# A nanobody against a Rummeliibacillus phosphopantetheine-binding protein

The binder covers a mostly helical surface of a phosphopantetheine-binding protein from Rummeliibacillus, where exposed hydrophobic side chains lie among charged residues and short polar loops. All structures and binding outcomes here are computational estimates, and none has been measured.

Target sequence: MTKQELKTLVQEYLDEDLEEVDWTESLLDLGMDSIRMMAIVDDIRVTGINVNFMEFAEKPSLEGWYNAITLHTN

Starting nanobody: DVQLVESGGGLVQPGGSLRLSCAASGDSISNLHVGWYRQAPGKQRELVATIETDGFIFYADSVKGRFTISRDNAKNTVYLQMNSLRPEDTAVYYCNALKLGPYGPIYSYWGQGTLVTVSS

Modelled complex:
Amino acid sequence: MTKQELKTLVQEYLDEDLEEVDWTESLLDLGMDSIRMMAIVDDIRVTGINVNFMEFAEKPSLEGWYNAITLHTN
Amino acid sequence: DVQLVESGGGLVQPGGSLRLSCAASGDSISNLHVGWYRQAPGKQRELVATIETDGFIFYADSVKGRFTISRDNAKNTVYLQMNSLRPEDTAVYYCNALKLGPYGPIYSYWGQGTLVTVSS
Repeated sequence: MTKQELKTLVQEYLDEDLEEVDWTESLLDLGMDSIRMMAIVDDIRVTGINVNFMEFAEKPSLEGWYNAITLHTN
Repeated sequence: DVQLVESGGGLVQPGGSLRLSCAASGDSISNLHVGWYRQAPGKQRELVATIETDGFIFYADSVKGRFTISRDNAKNTVYLQMNSLRPEDTAVYYCNALKLGPYGPIYSYWGQGTLVTVSS
């Protein structure tokens, strides 16, 4: 999964425009919640990547999620 | 409101085994995403294994095949069975639980940690 693919996926769940968002900024400050976070994790798992919800919850930013995805790509 | 108490750490020789326990109170572990993390001196804390509320299990590559996470709902406890221990497994092991709030917040709870030392 590329950085652009991740940003496009997350954009589907947020009203805030992610185009100019700092990748270290907390997605919780942009309106992310646990329900949408779980939905995103499920969407990523459908592509065959075994991401972990607890890692996403620990580092809830585009950078944190991208790093978790790249570490656990099968 | 959720409290976690780890136990089972100790000194063990390479190739040995330990079982860590994370006893929860204040909620049922069936409602919690539970994970084991570890932190060696001078290193960043790293994820070891998780068990999600629906039973989805994850292992870090460094422990896959050697460690097993499980839960016992009757004892409200999550276990980490650690086999074939190596010196690089030496760390303080922490239990973490996440509880999802009804309107989307995430509550995070940590235990105080249990020390595992693998040394000959």

Residues are numbered sequentially along each chain, without an antibody numbering scheme. At the start, the binder's CDR1 lies against target F53 and M54, CDR2 reaches target R45 and N52, and CDR3 extends toward target S34. Each trial is built on and compared with the reference, the best design so far.

## CDR3 and the surface around target S34

Trial 1 makes the binder changes L98F and I106G, which together are expected to enhance affinity. L98 touches only target M54, whereas F98 spreads across S34, F53, M54 and A57. I106 rests on target S34, M37 and A57, while G106 merely grazes S34. The ring may be using space the isoleucine vacates, though neither change can be credited alone. Elsewhere, binder H33 and T50 lose contact with target M54, and binder D54 approaches the like-charged target D42. Both changes enter the reference.

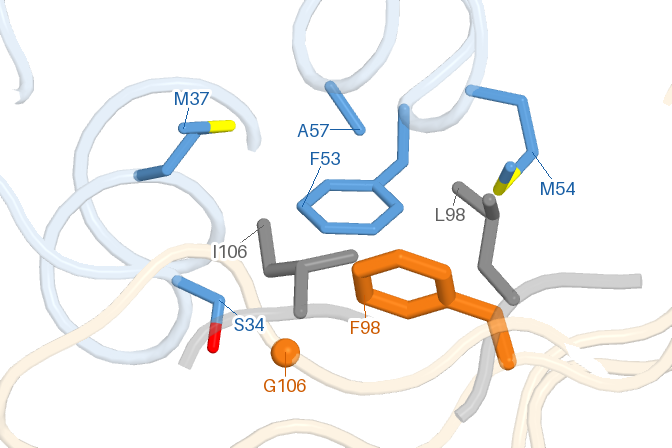
L98F and I106G near target S34, M37, F53, M54 and A57, with old side chains in gray, new ones in orange and target residues in blue. Only one of the repeated predictions is pictured each time, with dashes for its possible hydrogen bonds; some don't hold up in repeat predictions, and the text doesn't count them.

Trial 2 pairs Y103N with G104R and is expected to give a weaker binder. Position 103 keeps its backbone hydrogen bond to target D33, and position 104 still bonds through its backbone to target S34. The contacts do not explain the decline, and the pair is dropped.

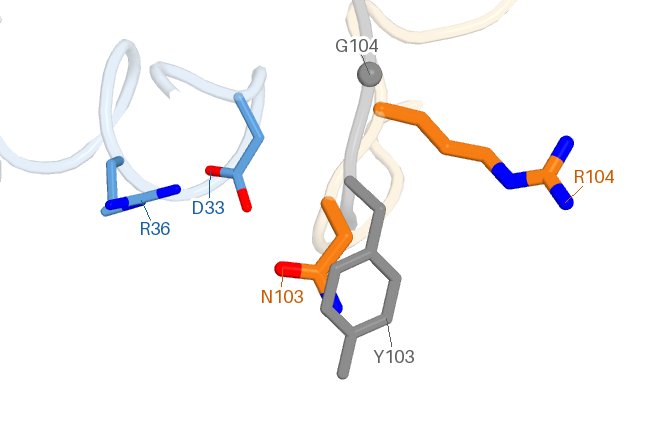
Y103N and G104R beside target D33 and R36.

## CDR2 and CDR3 along the edges of the site

In trial 3, F58S and P105N are expected to reduce affinity sharply. In the reference, binder F58 lies against target N52 and H72, and binder P105 against target L28. The variant cannot be placed reliably on the target. Both changes exchange a nonpolar ring for a small polar group, so lost packing is a plausible cause.

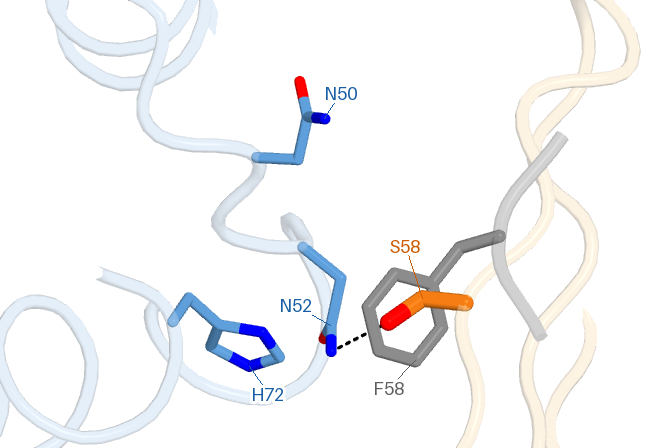
F58S with target N50, N52 and H72.

Trial 4 tests F56E, which is expected to hurt binding. Binder F56 covers target R45 and N50, but the glutamate variant has no dependable pose. An acid near an arginine looks attractive, yet binder E52 already pairs with that arginine, and a second carboxylate may not repay the lost packing.

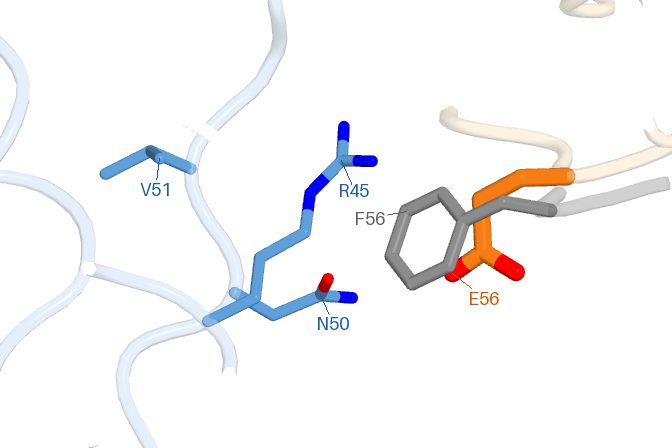
F56E near target R45, N50 and V51.

With Y103G and G106L, trial 5 is expected to be a much weaker binder. The reference has the backbone of Y103 bonded to target D33 and G106 just brushing target S34; the variant's placement is uncertain. Glycine might loosen the loop, or leucine might crowd binder F98.

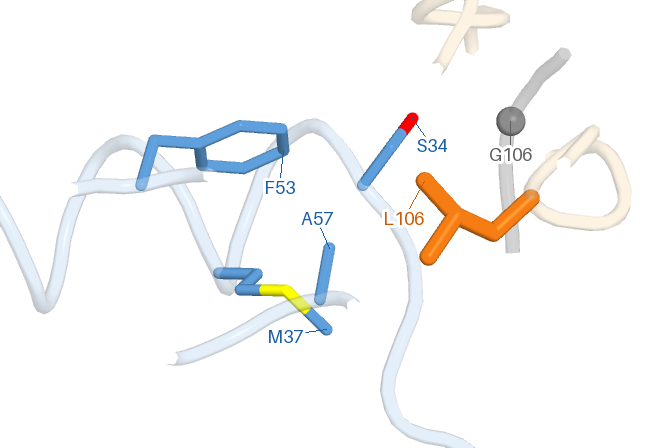
G106L near target S34, M37, F53 and A57.

Trial 6 combines F58L and P102L, and affinity is expected to stay about the same. Binder L58 keeps the contact with target N52 and trades H72 for N50. Binder L102 touches target I35, as the proline does. Nonpolar replacements seem able to maintain this packing, but the reference stays as it is.

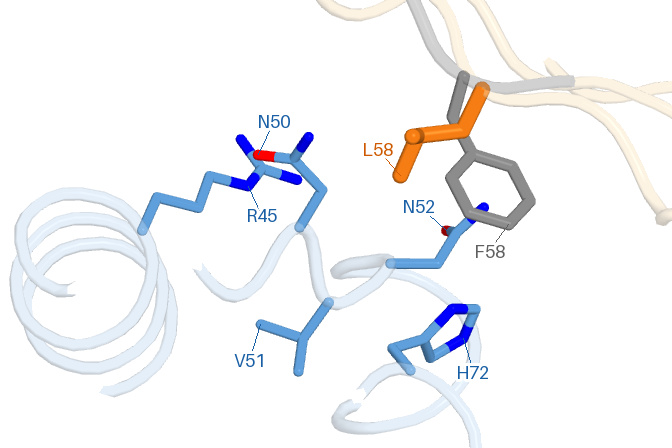
F58L among target R45, N50, V51, N52 and H72.

## CDR2 at target R45

Trial 7 introduces E52S and F56V, a pair expected to hurt binding severely. Serine cannot reproduce binder E52's salt bridge to target R45, and valine offers less surface to target R45 and N50 than phenylalanine. No convincing complex emerges, and the two effects cannot be separated.

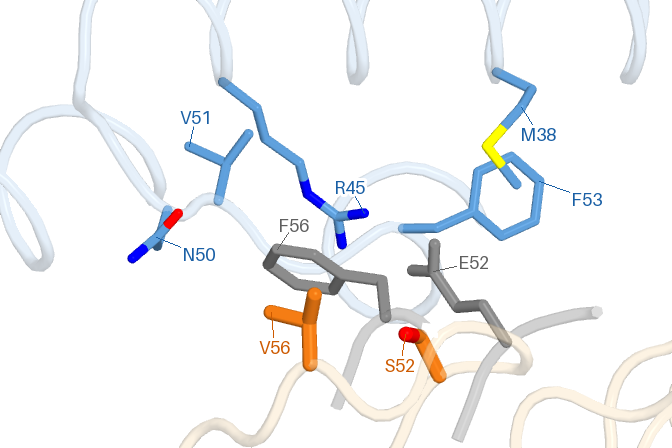
E52S and F56V with target M38, R45, N50, V51 and F53.

F56R and K99D, in trial 8, are expected to make a stronger binder. Like the phenylalanine, binder R56 lies along target R45, and it adds a hydrogen bond to target N50. This brings positive charges together, but arginines can stack, and the nearby binder E52 may offset the repulsion. Position 99 has no consistent target contact before or after.

Binder H33 and T50 also regain target M54, and binder E52 recovers a hydrogen bond to the target F53 backbone that was lost in trial 1. Binder D54 is no longer close to target D42, while binder P102 and Y103 lose their contacts. The gain belongs to the pair, and both changes are carried forward.

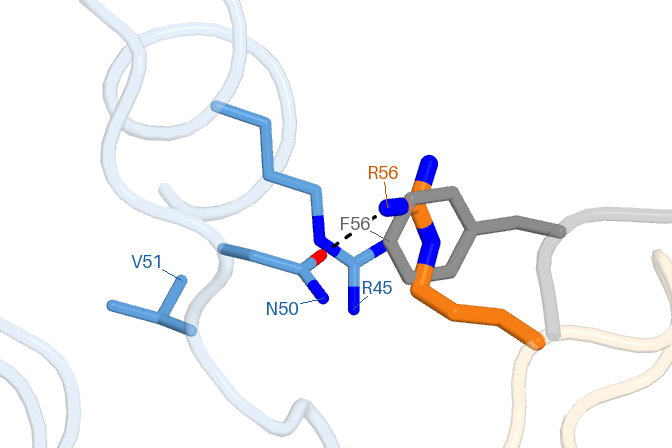
F56R beside target R45, N50 and V51.

Trial 9 applies R56Y and G106I, which are expected to reduce affinity greatly. They remove the arginine that engages target R45 and N50 and restore the starting isoleucine where glycine skims target S34. The resulting pose is too uncertain to show which change is responsible.

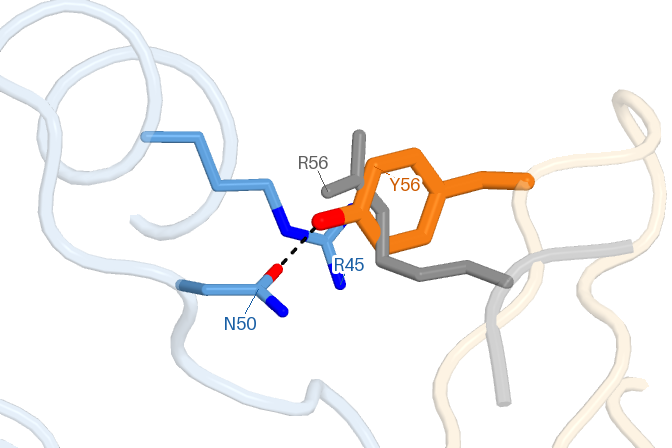
R56Y with target R45 and N50.

## CDR1 and CDR2 around target F53

In trial 10, H33F is expected to help binding. Binder H33 touches target F53 and M54; F33 keeps both and reaches M38, which binder L100 now leaves. A larger, nonpolar ring probably suits this methionine and phenylalanine surface better than a polar imidazole. F33 joins the reference.

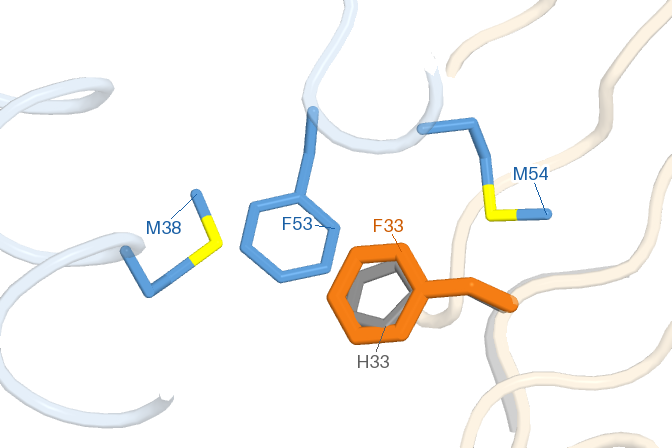
H33F against target M38, F53 and M54.

A far weaker binder is expected from E52N in trial 11. Binder E52 forms the salt bridge to target R45 and a hydrogen bond to the target F53 backbone, while the asparagine variant finds no reliable placement. Asparagine is shorter and neutral, which suggests that charge, reach or both matter here, consistent with trial 7.

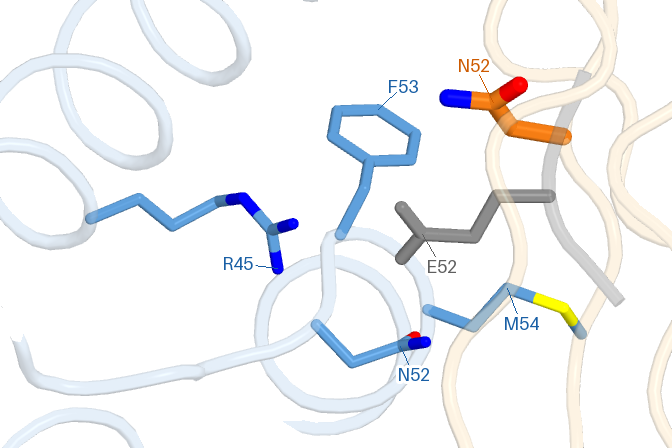
E52N near target R45, N52, F53 and M54.

Trial 12 makes R56Y alone, and a large reduction in affinity is expected. Binder R56's contacts with target R45 and N50 give way to an unresolved pose, so this change could by itself account for trial 9. Because phenylalanine sits here in earlier references, an aromatic ring is not an obstacle in itself. The hydroxyl or the altered surroundings may matter, but the contacts leave this open.

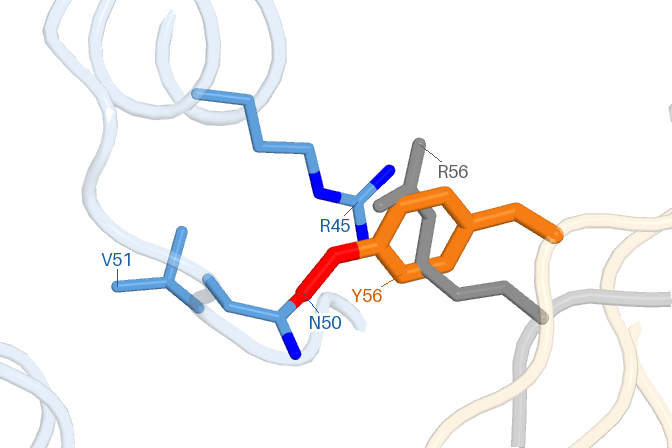
R56Y beside target R45, N50 and V51.

## CDR3 and CDR1 from target S34 to M54

G104S, in trial 13, is expected to hurt binding badly. The backbone of binder G104 hydrogen-bonds to target S34, whereas S104 holds no lasting contact. Binder L100 also loses target I35, and binder P105 loses target L28. Glycine probably favors a close-fitting loop shape, although R104 retains the bonds in trial 2, so a side chain does not always break them.

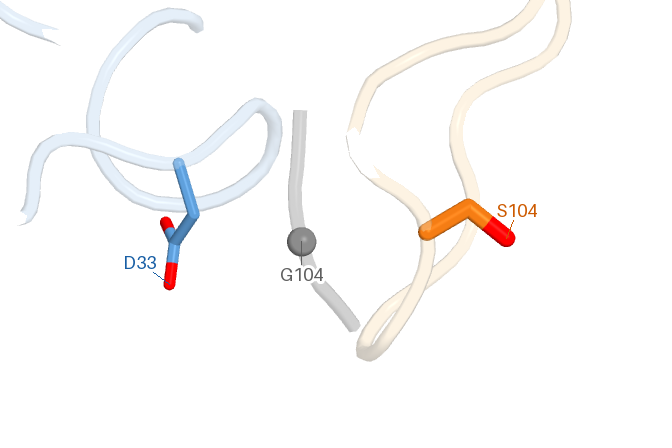
G104S near target D33.

Trial 14 tries F33L and is expected to be a weaker binder. Leucine still touches target F53 and M54 but misses M38. Hydrophobic character without the ring's reach appears to be insufficient.

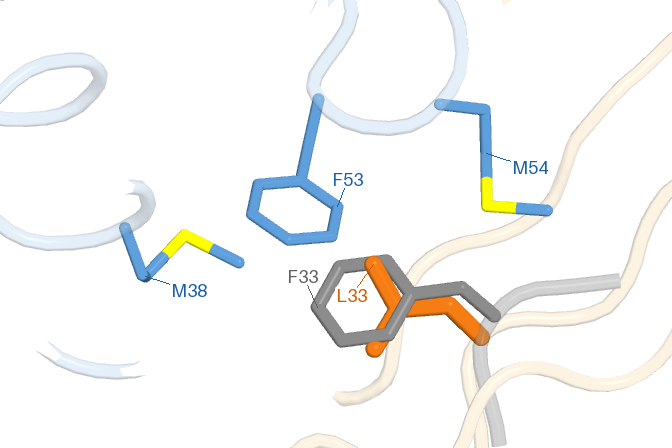
F33L with target M38, F53 and M54.

In trial 15, L100A and G104L are expected to lower affinity substantially. Binder A100 keeps a backbone hydrogen bond to target S34, but exchanges leucine's packing on S34, I35 and F53 for contact with M38. Binder L104 leans on target D33 and loses glycine's bonds to S34. Either loss could contribute.

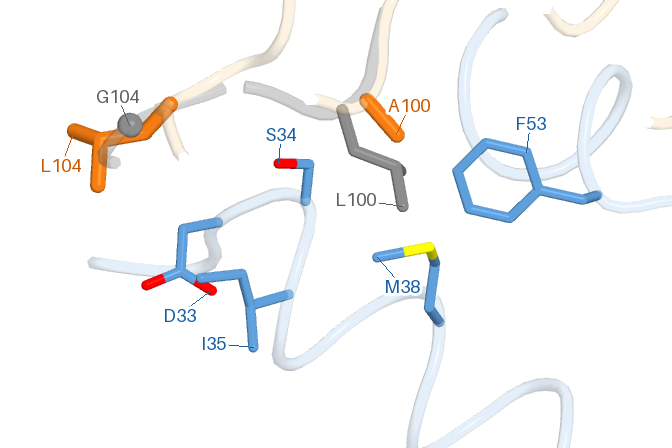
L100A and G104L among target D33, S34, I35, M38 and F53.

Reduced affinity is expected for F33M in trial 16. Methionine keeps target F53 and M54 and gives up M38. Binder L100 picks up that contact, apparently without compensating. A flexible chain may fill this space less well than a flat ring.

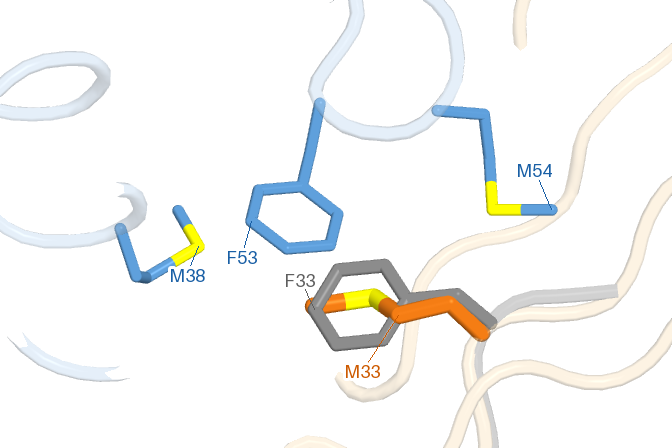
F33M beside target M38, F53 and M54.

Trial 17 makes F33E, which is expected to give a much weaker binder. It puts a carboxylate where the ring meets target M38, F53 and M54, and the complex can no longer be modelled with confidence. Burying a charge against these nonpolar side chains is the likely cost.

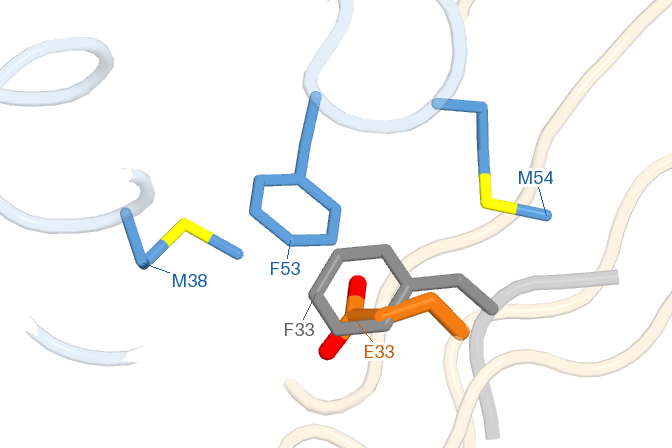
F33E near target M38, F53 and M54.

## The whole interface

The best design is the one from trial 10, carrying H33F, F56R, L98F, K99D and I106G. It is expected to be a far stronger binder than the starting nanobody, with moderate confidence in the predicted interface.

Final nanobody: DVQLVESGGGLVQPGGSLRLSCAASGDSISNLFVGWYRQAPGKQRELVATIETDGRIFYADSVKGRFTISRDNAKNTVYLQMNSLRPEDTAVYYCNAFDLGPYGPGYSYWGQGTLVTVSS

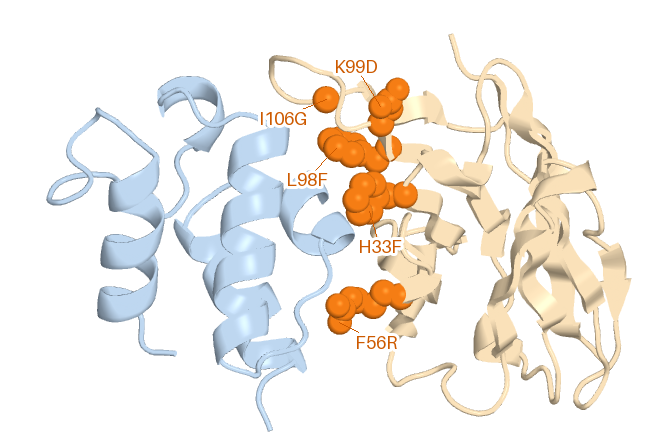
The final complex, with the target in pale blue, the binder in pale orange and side chains that differ from the start as orange spheres.

The predictions favor aromatic cover for the hydrophobic surface around target M38, F53, M54 and A57. Phenylalanine at binder position 33 outperforms histidine, leucine, methionine and especially glutamate. Binder F98 is favored together with G106, though their separate contributions are unknown.

At target R45 and N50, the predictions favor glutamate at binder position 52 and arginine at 56, the latter introduced alongside D99. Asparagine at 52, and glutamate or tyrosine at 56, are expected to hurt. Binder position 58 appears to accept phenylalanine or leucine against target N52.

Near target S34, the models favor keeping binder G104 for its close backbone hydrogen bonds, with L100 and P105 supplying nonpolar contacts to target I35 and L28. Every design with a side chain at 104 is expected to bind more weakly, even when that side chain is as small as serine.